# Nanobody mutations against a DUF2116 family Zn-ribbon protein

How does a binder cover an oily patch while satisfying the charges around it? This site on a DUF2116 family Zn-ribbon domain-containing protein, from the Bacteroidota/Chlorobiota group, poses that problem. Its helices present leucine, valine and phenylalanine beside a histidine and other polar groups, with positively charged lysines nearby.

Target sequence: MKMKFCLSCNKELVGRSDKKFCDTECRSTYHNTNRPLYEISIQKINSALRKNRSLLAHFCPSGKGTVKKEVLVQLGYRVDLFTHIYPFKTGTYFFCYEYGYLPIKEKGIDKMLIIQKQDYMDKLTYSPWSIKIEK

Starting nanobody (VHH): QLQLVESGGGLVQAGGSLRLSCTASGSVALMGWFRQGPGKEREFVASILWKNGVTYYADSVKGRFTISRDNAKNTLYLQMNSLKSEDTAVYYCAALEAPYTADGEFHWGKGTRVTVSS

The two are predicted to dock like this:
């Protein structure tokens, strides 16, 4: 009978002939170790979006808040990363999941007007081909 | 006026460890550490949200540095392990007052010098 070894830890396997891993932990380790380069990039972007969301949530404890852009950027906020937008009459909000912000300027200081998503926003639609891009 | 007092800097050999402390004189919403190396701009190191304890780290220190807090002492800590020569900098404690306002900005300590020799 051929000896079989765990693909992750290389210990001898006991059991069915089609067994590849000792347990769930070894299976997860193997797949994480062999993750393609595109998955590494995806995970970095996902982590940044989650950090952005957490920062917005901190400055929005009652569903609305305002903070200087510099404070968030100093804390590592990635202004170039967001999940979606809502283009309103007063301006475009940039969302990371359920929190978003409107860029505003007060007395020459860039600030973020942070809001938490409301149910009526699920009814809003827009077309990326209809959004005006100014140069 | 919120005041921040750092301590714990010093000279250490590469691979060594140091622990920085920062005590705030009043209520804070967030505290963190920044550093400025020779000829470089000040950069973010780590921060902690005071209410819920959520932490953030710069990629360059992740896994080597640990930020923590002691609410009773109103004190922020930075445990620095596996120090490298590129960690040489003046380390600044920073905080946002509680409650934060639309015009809130970081308050800064005077800094504590960390020198990592090879």
């Amino acid at each position: 009978m051929k000896m079989k070894f765990c693909l992750s830890c290389n210990k001898e396997l006991v059991g069915r002939s089609d067994k590849k891993f000792c347990d769930t932990e070894c299976r997860s380790t193997y797949h994480n170790t062999n993750r393609p380069l595109y998955e590494i990039s995806i995970q970095k972007i996902n982590s940044a979006l989650r950090k952005n969301r957490s920062l917005l949530a901190h400055f929005c404890p009652s569903g609305k808040g305002t903070v200087k852009k510099e404070v968030l950027v100093q804390l590592g906020y990635r202004v170039d990363l967001f999940t979606h937008i809502y283009p309103f009459k007063t301006g475009t909000y940039f969302f990371c999941y359920e929190y978003g912000y409107l860029p505003i300027k007060e007395k020459g200081i860039d600030k973020m007007l942070i809001i938490q998503k409301q149910d009526y926003m699920d009814k809003l639609t827009y077309s990326p081909w209809s959004i005006k891009i100014e140069k | 006026q919120l005041q921040l007092v750092e301590s714990g800097g010093g000279l250490v050999q590469a691979g060594g460890s140091l622990r920085l402390s920062c005590t705030a004189s009043g209520s804070v919403a967030l505290m963190g550490w920044f550093r400025q190396g020779p000829g470089k701009e000040r950069e973010f190191v780590a921060s902690i949200l005071w209410k819920n304890g959520v932490t953030y780290y710069a990629d360059s220190v992740k896994g080597r540095f640990t930020i923590s807090r002691d609410n009773a002492k109103n004190t922020l800590y930075l445990q620095m392990n596996s120090l490298k020569s590129e960690d040489t900098a003046v380390y600044y404690c920073a905080a946002l007052e509680a409650p934060y306002t639309a015009d809130g900005e970081f308050h800064w300590g005077k800094g504590t010098r960390v020198t990592v020799s090879s």

Numbering runs sequentially along each chain and follows no antibody scheme. All structures and outcomes here are computed, and none has been confirmed by experiment.

The starting nanobody rests nonpolar and aromatic side chains on target L55, H58, F59, V71, Q74 and L75, and forms salt bridges with target K68 and K111. It serves as the first baseline, meaning the best design so far, from which each new design is made and against which it is judged. All mutations are in the binder.

## Y56N and G104L

Binder Y56 hydrogen-bonds to target S54 and lies against S54 and L55, while G104 only grazes target K68 and V71. With asparagine and leucine in their places, predicted binding is weaker. No reliable pose emerges, and the loss of a ring cannot be separated from the added bulk at 104.

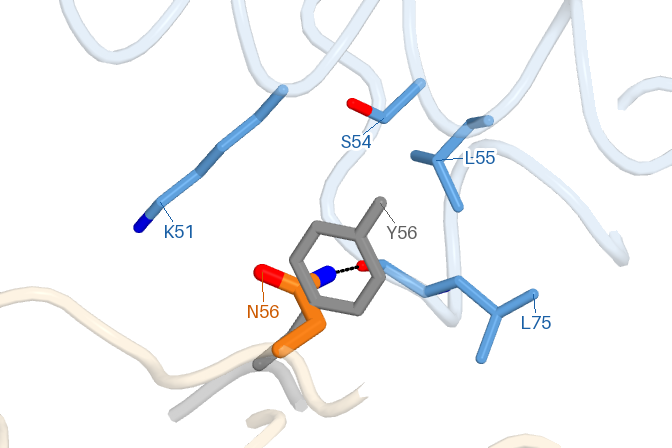
Y56N near target K51, S54, L55 and L75, with the old side chain gray, the new one orange and target residues blue. Each close-up shows one of several predicted models, with close polar atoms joined by dashes; some don't hold up in repeat predictions, and the text doesn't count them.

## E105Y

Tyrosine replaces E105, the salt-bridge partner of target K68. The design ranks worse. Its pose is uncertain, but a neutral ring cannot pair charges with lysine, which is the likely cost.

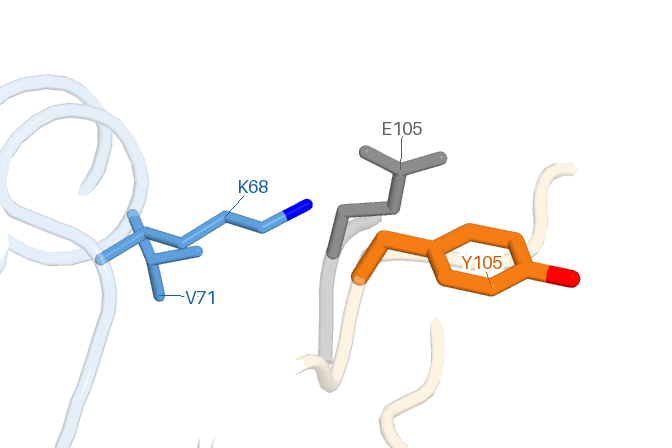
E105Y beside target K68 and V71.

## L30W and D103Q

Binder L30 sits at the edge of contact with target H58 and L75, and D103 forms a salt bridge with target K111. Enlarging the first and neutralizing the second gives a far poorer predicted binder. The new contacts cannot be trusted, so crowding, the missing charge or both could be responsible.

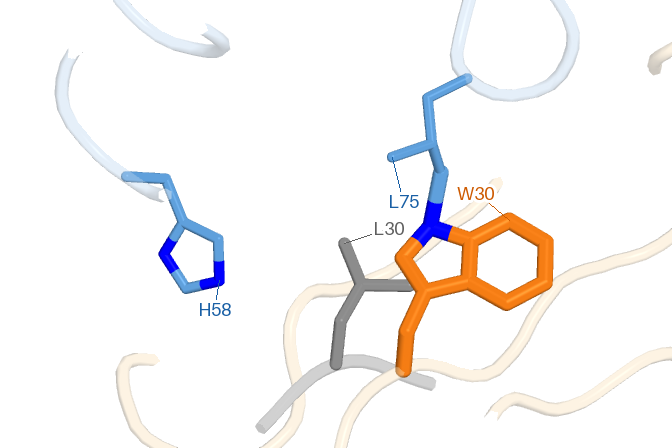
L30W with target H58 and L75.

## Y56E and L96V

Glutamate replaces the Y56 ring on target S54 and L55, and valine shortens L96, which rests on target F59 and V71. Predicted affinity is much lower, with no dependable pose. A charge beside leucine and a shorter nonpolar reach are both plausible penalties.

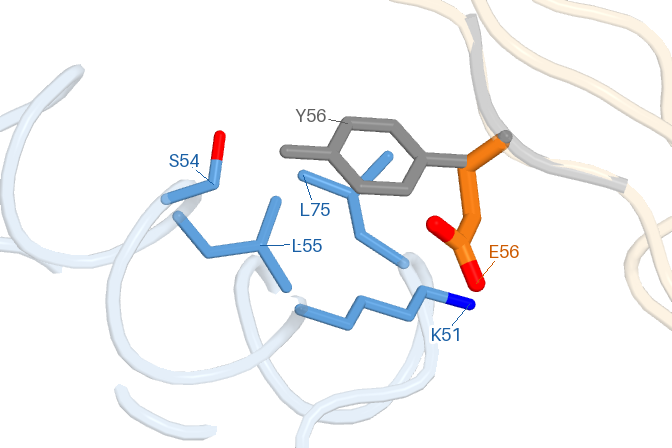
Y56E laid onto the baseline pose, near target K51, S54, L55 and L75.

## L30F

Here L30, which brushes target H58 and L75, changes alone to phenylalanine. Predicted binding weakens. The ring's placement is unresolved, though the result suggests that this position accommodates leucine more easily than a rigid aromatic group.

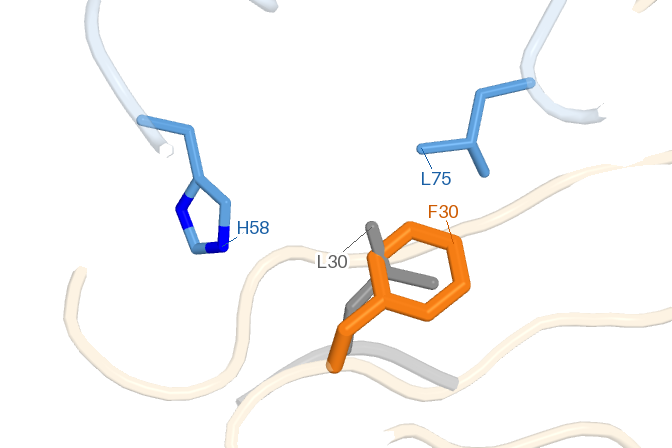
L30F beside target H58 and L75.

## L30N and A102S

Both mutations add polarity, at L30 near target H58 and L75 and at A102 against target T66. This design ranks far worse and lacks a trustworthy pose. Either polar group might give up water without finding a partner, but their effects are not separated.

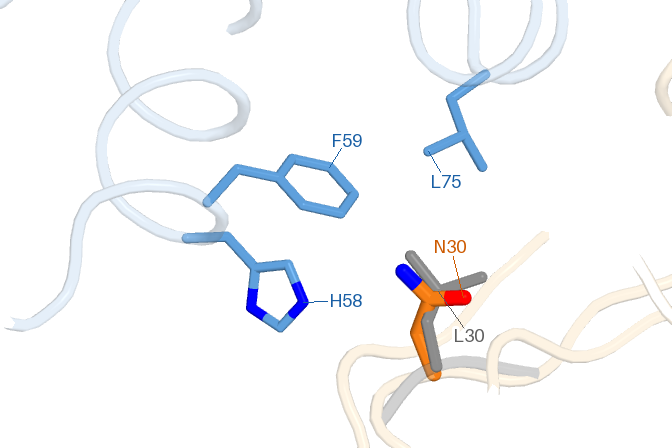
L30N overlaid on the baseline pose, with target H58, F59 and L75.

## T101V

Binder T101 makes only marginal contact with target T66, and valine swaps its hydroxyl for a methyl group. Predicted binding is much weaker. The pose is uncertain, and the contacts do not explain the drop. The hydroxyl may help shape the binder's own loop.

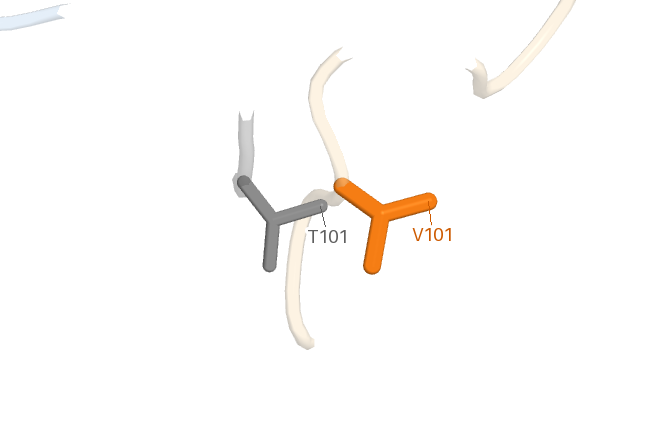
T101V, with no target residue close enough to draw.

## Y100G

Glycine removes the Y100 side chain that lies on target H58 and F59. The result is a far poorer predicted binder. No firm pose is available, but lost packing and a more flexible backbone are reasonable suspects. The starting design remains the baseline.

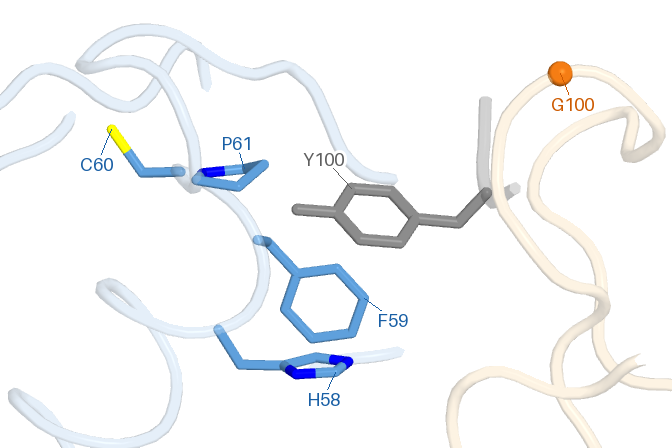
Y100G laid onto the baseline pose, near target H58, F59, C60 and P61.

## N52D

Binder N52 has no consistent target contact, and aspartate adds a negative charge at nearly the same size. The design ranks better and becomes the baseline. D52 also lacks a steady partner, and binder Y56 loses its hydrogen bond to target S54, so direct contacts do not explain the gain. Longer-range attraction to this lysine-rich site is one possibility.

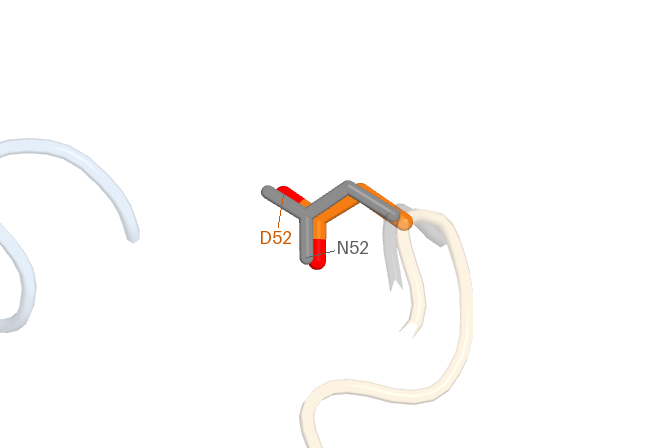
N52D, with no target residue within drawing range.

## Y56Q and F106Y

Binder Y56 now rests on target K51, S54 and L55, while F106 covers target V71, Q74 and L75. With glutamine at 56 and tyrosine at 106, predicted affinity falls sharply. The complex cannot be placed reliably. Each mutation brings more polarity toward a target leucine, and either could be costly.

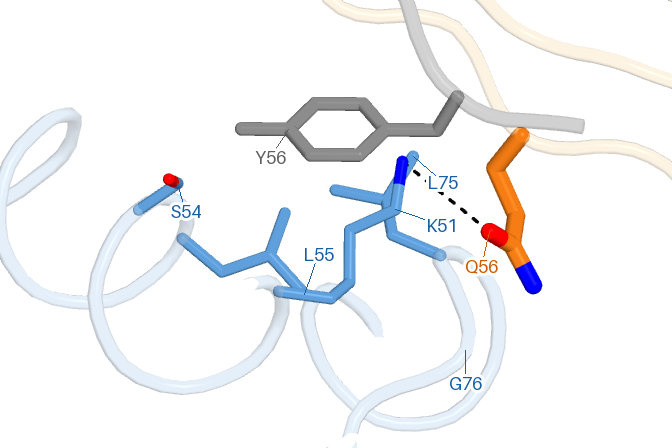
Y56Q among target K51, S54, L55, L75 and G76.

## Y100I

Isoleucine replaces Y100, which in this baseline touches target F59 and V67. The design ranks far worse. I100 still meets F59 but no longer reaches V67. Its branch close to the backbone may fit this loop poorly.

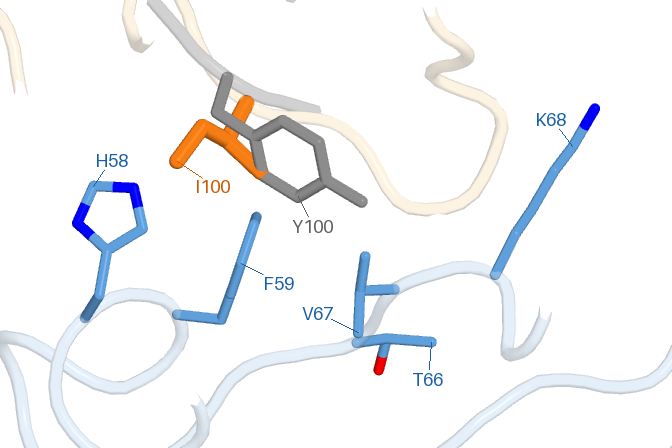
Y100I with target H58, F59, T66, V67 and K68.

## L49F

Binder L49 leans on target H58, and phenylalanine offers a broader face. Predicted binding is stronger, so F49 joins D52 in the baseline. The ring spans target L55, H58 and F59. Around it, binder D52 hydrogen-bonds to H58, binder V54 settles against that histidine, and binder Y56 regains its bond to target S54. The ring probably fills the space more completely and helps seat its neighbors.

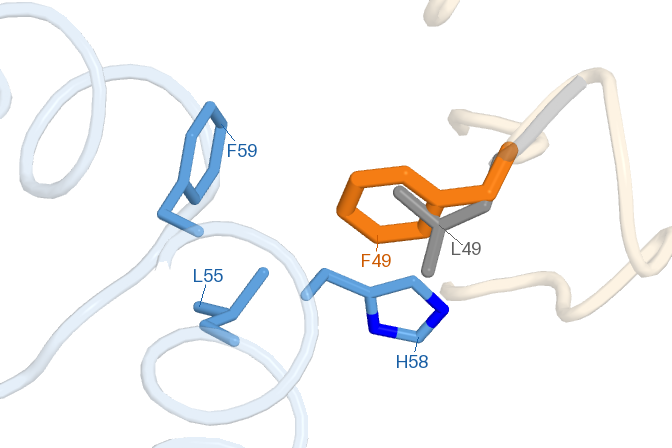
L49F beside target L55, H58 and F59.

## S47K

A long, charged lysine replaces S47, which scarcely reaches target L75. Predicted affinity is far lower. K47 lies against L75 and hydrogen-bonds to its backbone, and binder Y100 picks up target V67. However, binder F44 comes off L75 and binder F49 leaves target F59. The disturbed aromatic packing may outweigh the new contacts.

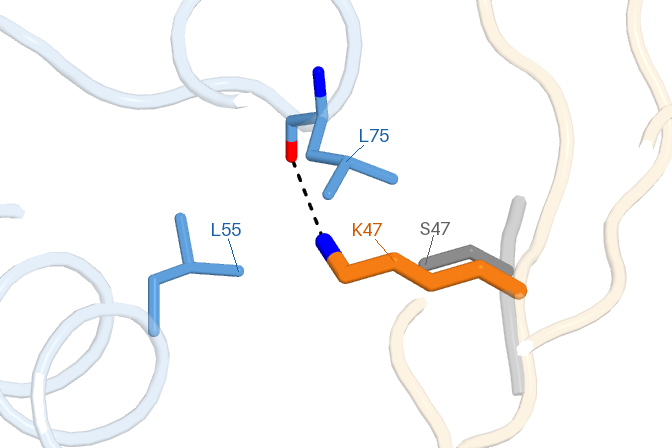
S47K near target L55 and L75.

## F106L

Leucine replaces the F106 ring over target V71, Q74 and L75. The design ranks about the same, and the baseline keeps F106. L106 retains only Q74, and binder L96 loses target V71. A smaller nonpolar group appears sufficient here despite the reduced contact.

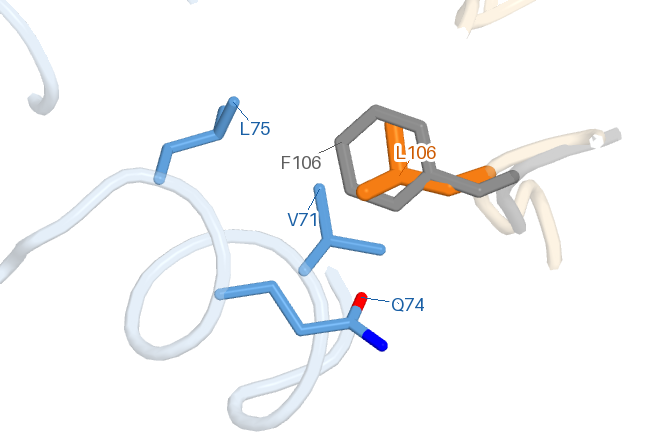
F106L with target V71, Q74 and L75.

## A102L

The small A102, seated against target T66, grows to leucine. This makes a poorer predicted binder. L102 still touches T66, and binder D52 adds packing against target H58, so the contacts offer no clear cause. The space may simply suit a methyl group better.

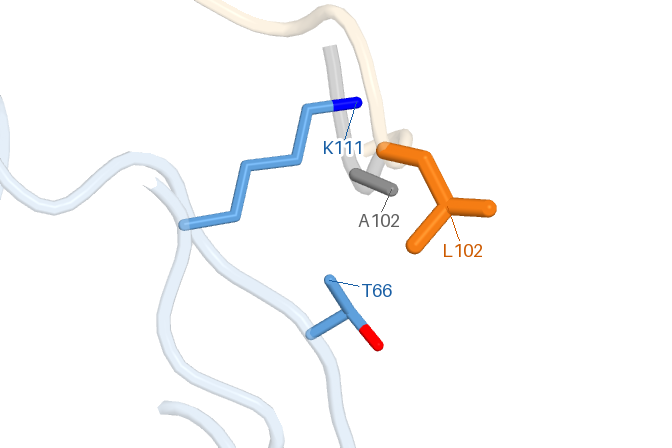
A102L beside target T66 and K111.

## F49S and E105D

Serine replaces F49 on target L55, H58 and F59, while aspartate shortens E105, the partner of target K68. Predicted binding is far weaker. D105 keeps the salt bridge and lies against K68, but S49 only skims H58. Binder D52 loses its bond to H58, although binder L30 now meets that histidine and binder Y56 bonds to the backbone of target S54. The missing ring is a plausible cause, given L49F, but a contribution from E105D cannot be excluded.

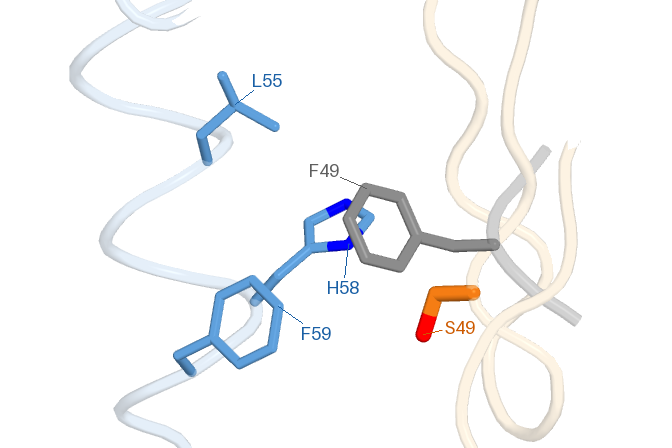
F49S with target L55, H58 and F59.

## Y56L and G104S

Binder Y56 touches target K51 and hydrogen-bonds to target S54, while G104 is barely within reach of target K68 and V71. With leucine and serine there, predicted affinity is higher, and both mutations enter the baseline. L56 sits on target L55, and S104 remains peripheral. Target K51 gains a backbone hydrogen bond with binder Y57 and a salt bridge with binder D59. Leucine may preserve nonpolar cover while letting the lysine approach, though neither mutation is tested alone.

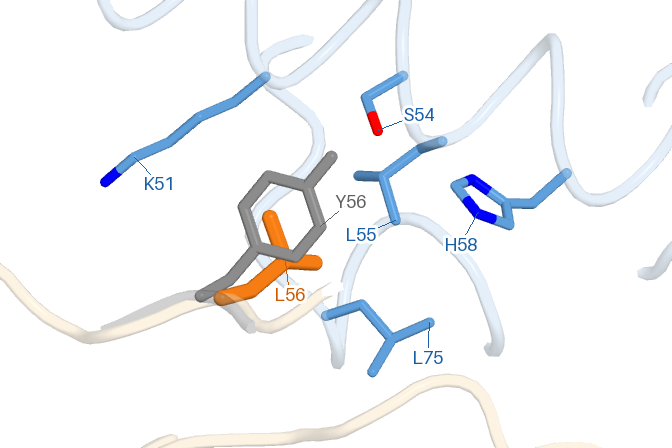
Y56L among target K51, S54, L55, H58 and L75.

## V54N and Y100L

Asparagine replaces V54 on target H58, and leucine replaces Y100 on target F59. Predicted binding is essentially unchanged, so the baseline stays. Both contacts persist and binder N54 adds a hydrogen bond to target S54, while binder D103 loses a backbone hydrogen bond to target K68. Leucine, which like tyrosine branches farther from the backbone, may fit better than isoleucine, but the baseline differs and V54N could mask a cost.

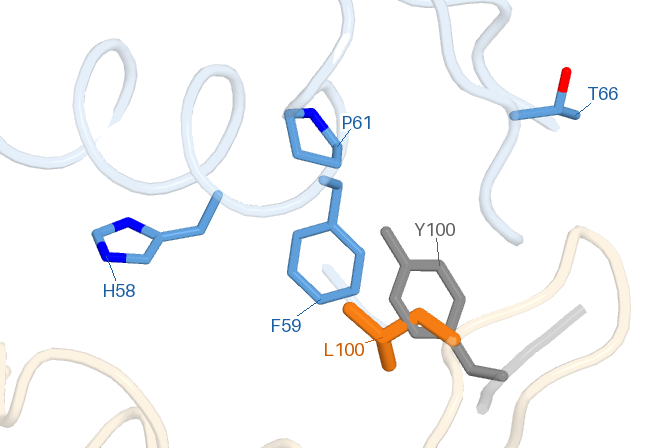
Y100L near target H58, F59, P61 and T66.

## The final design

The best design carries L49F, N52D, Y56L and G104S. It ranks far better than the start, and its interface is predicted with confidence.

Final sequence: QLQLVESGGGLVQAGGSLRLSCTASGSVALMGWFRQGPGKEREFVASIFWKDGVTLYADSVKGRFTISRDNAKNTLYLQMNSLKSEDTAVYYCAALEAPYTADSEFHWGKGTRVTVSS

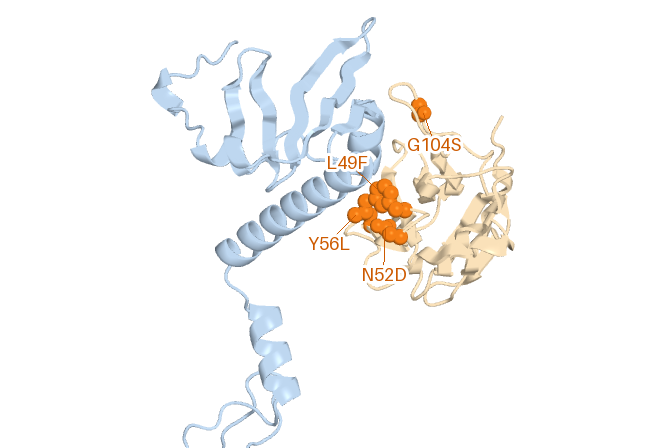
The final complex, with the target pale blue, the binder pale orange and side chains that differ from the start as orange spheres.

## What this target wants

The predictions favor nonpolar cover over the target's helices. Binder F49 spans target L55, H58 and F59, supported by binder L56 on L55, V54 on H58, and L96 and Y100 on F59. Binder L30, F34, F44 and F106 cover the neighboring patch of target V71, Q74 and L75. Phenylalanine is preferred at 49, while leucine is tolerated at 106 and, alongside V54N, at 100.

Around this patch, the predictions favor acidic side chains. Binder D59, D103 and E105 pair with target K51, K111 and K68 respectively, and binder D52 hydrogen-bonds to target H58.

They also favor keeping binder L30, T101 and the small residues at 47 and 102. The changes to avoid are phenylalanine at 30, lysine at 47, glycine or isoleucine at 100, valine at 101, leucine at 102 and tyrosine at 105. Amides or an acid at 56 also look unfavorable, although that evidence comes only from paired mutations.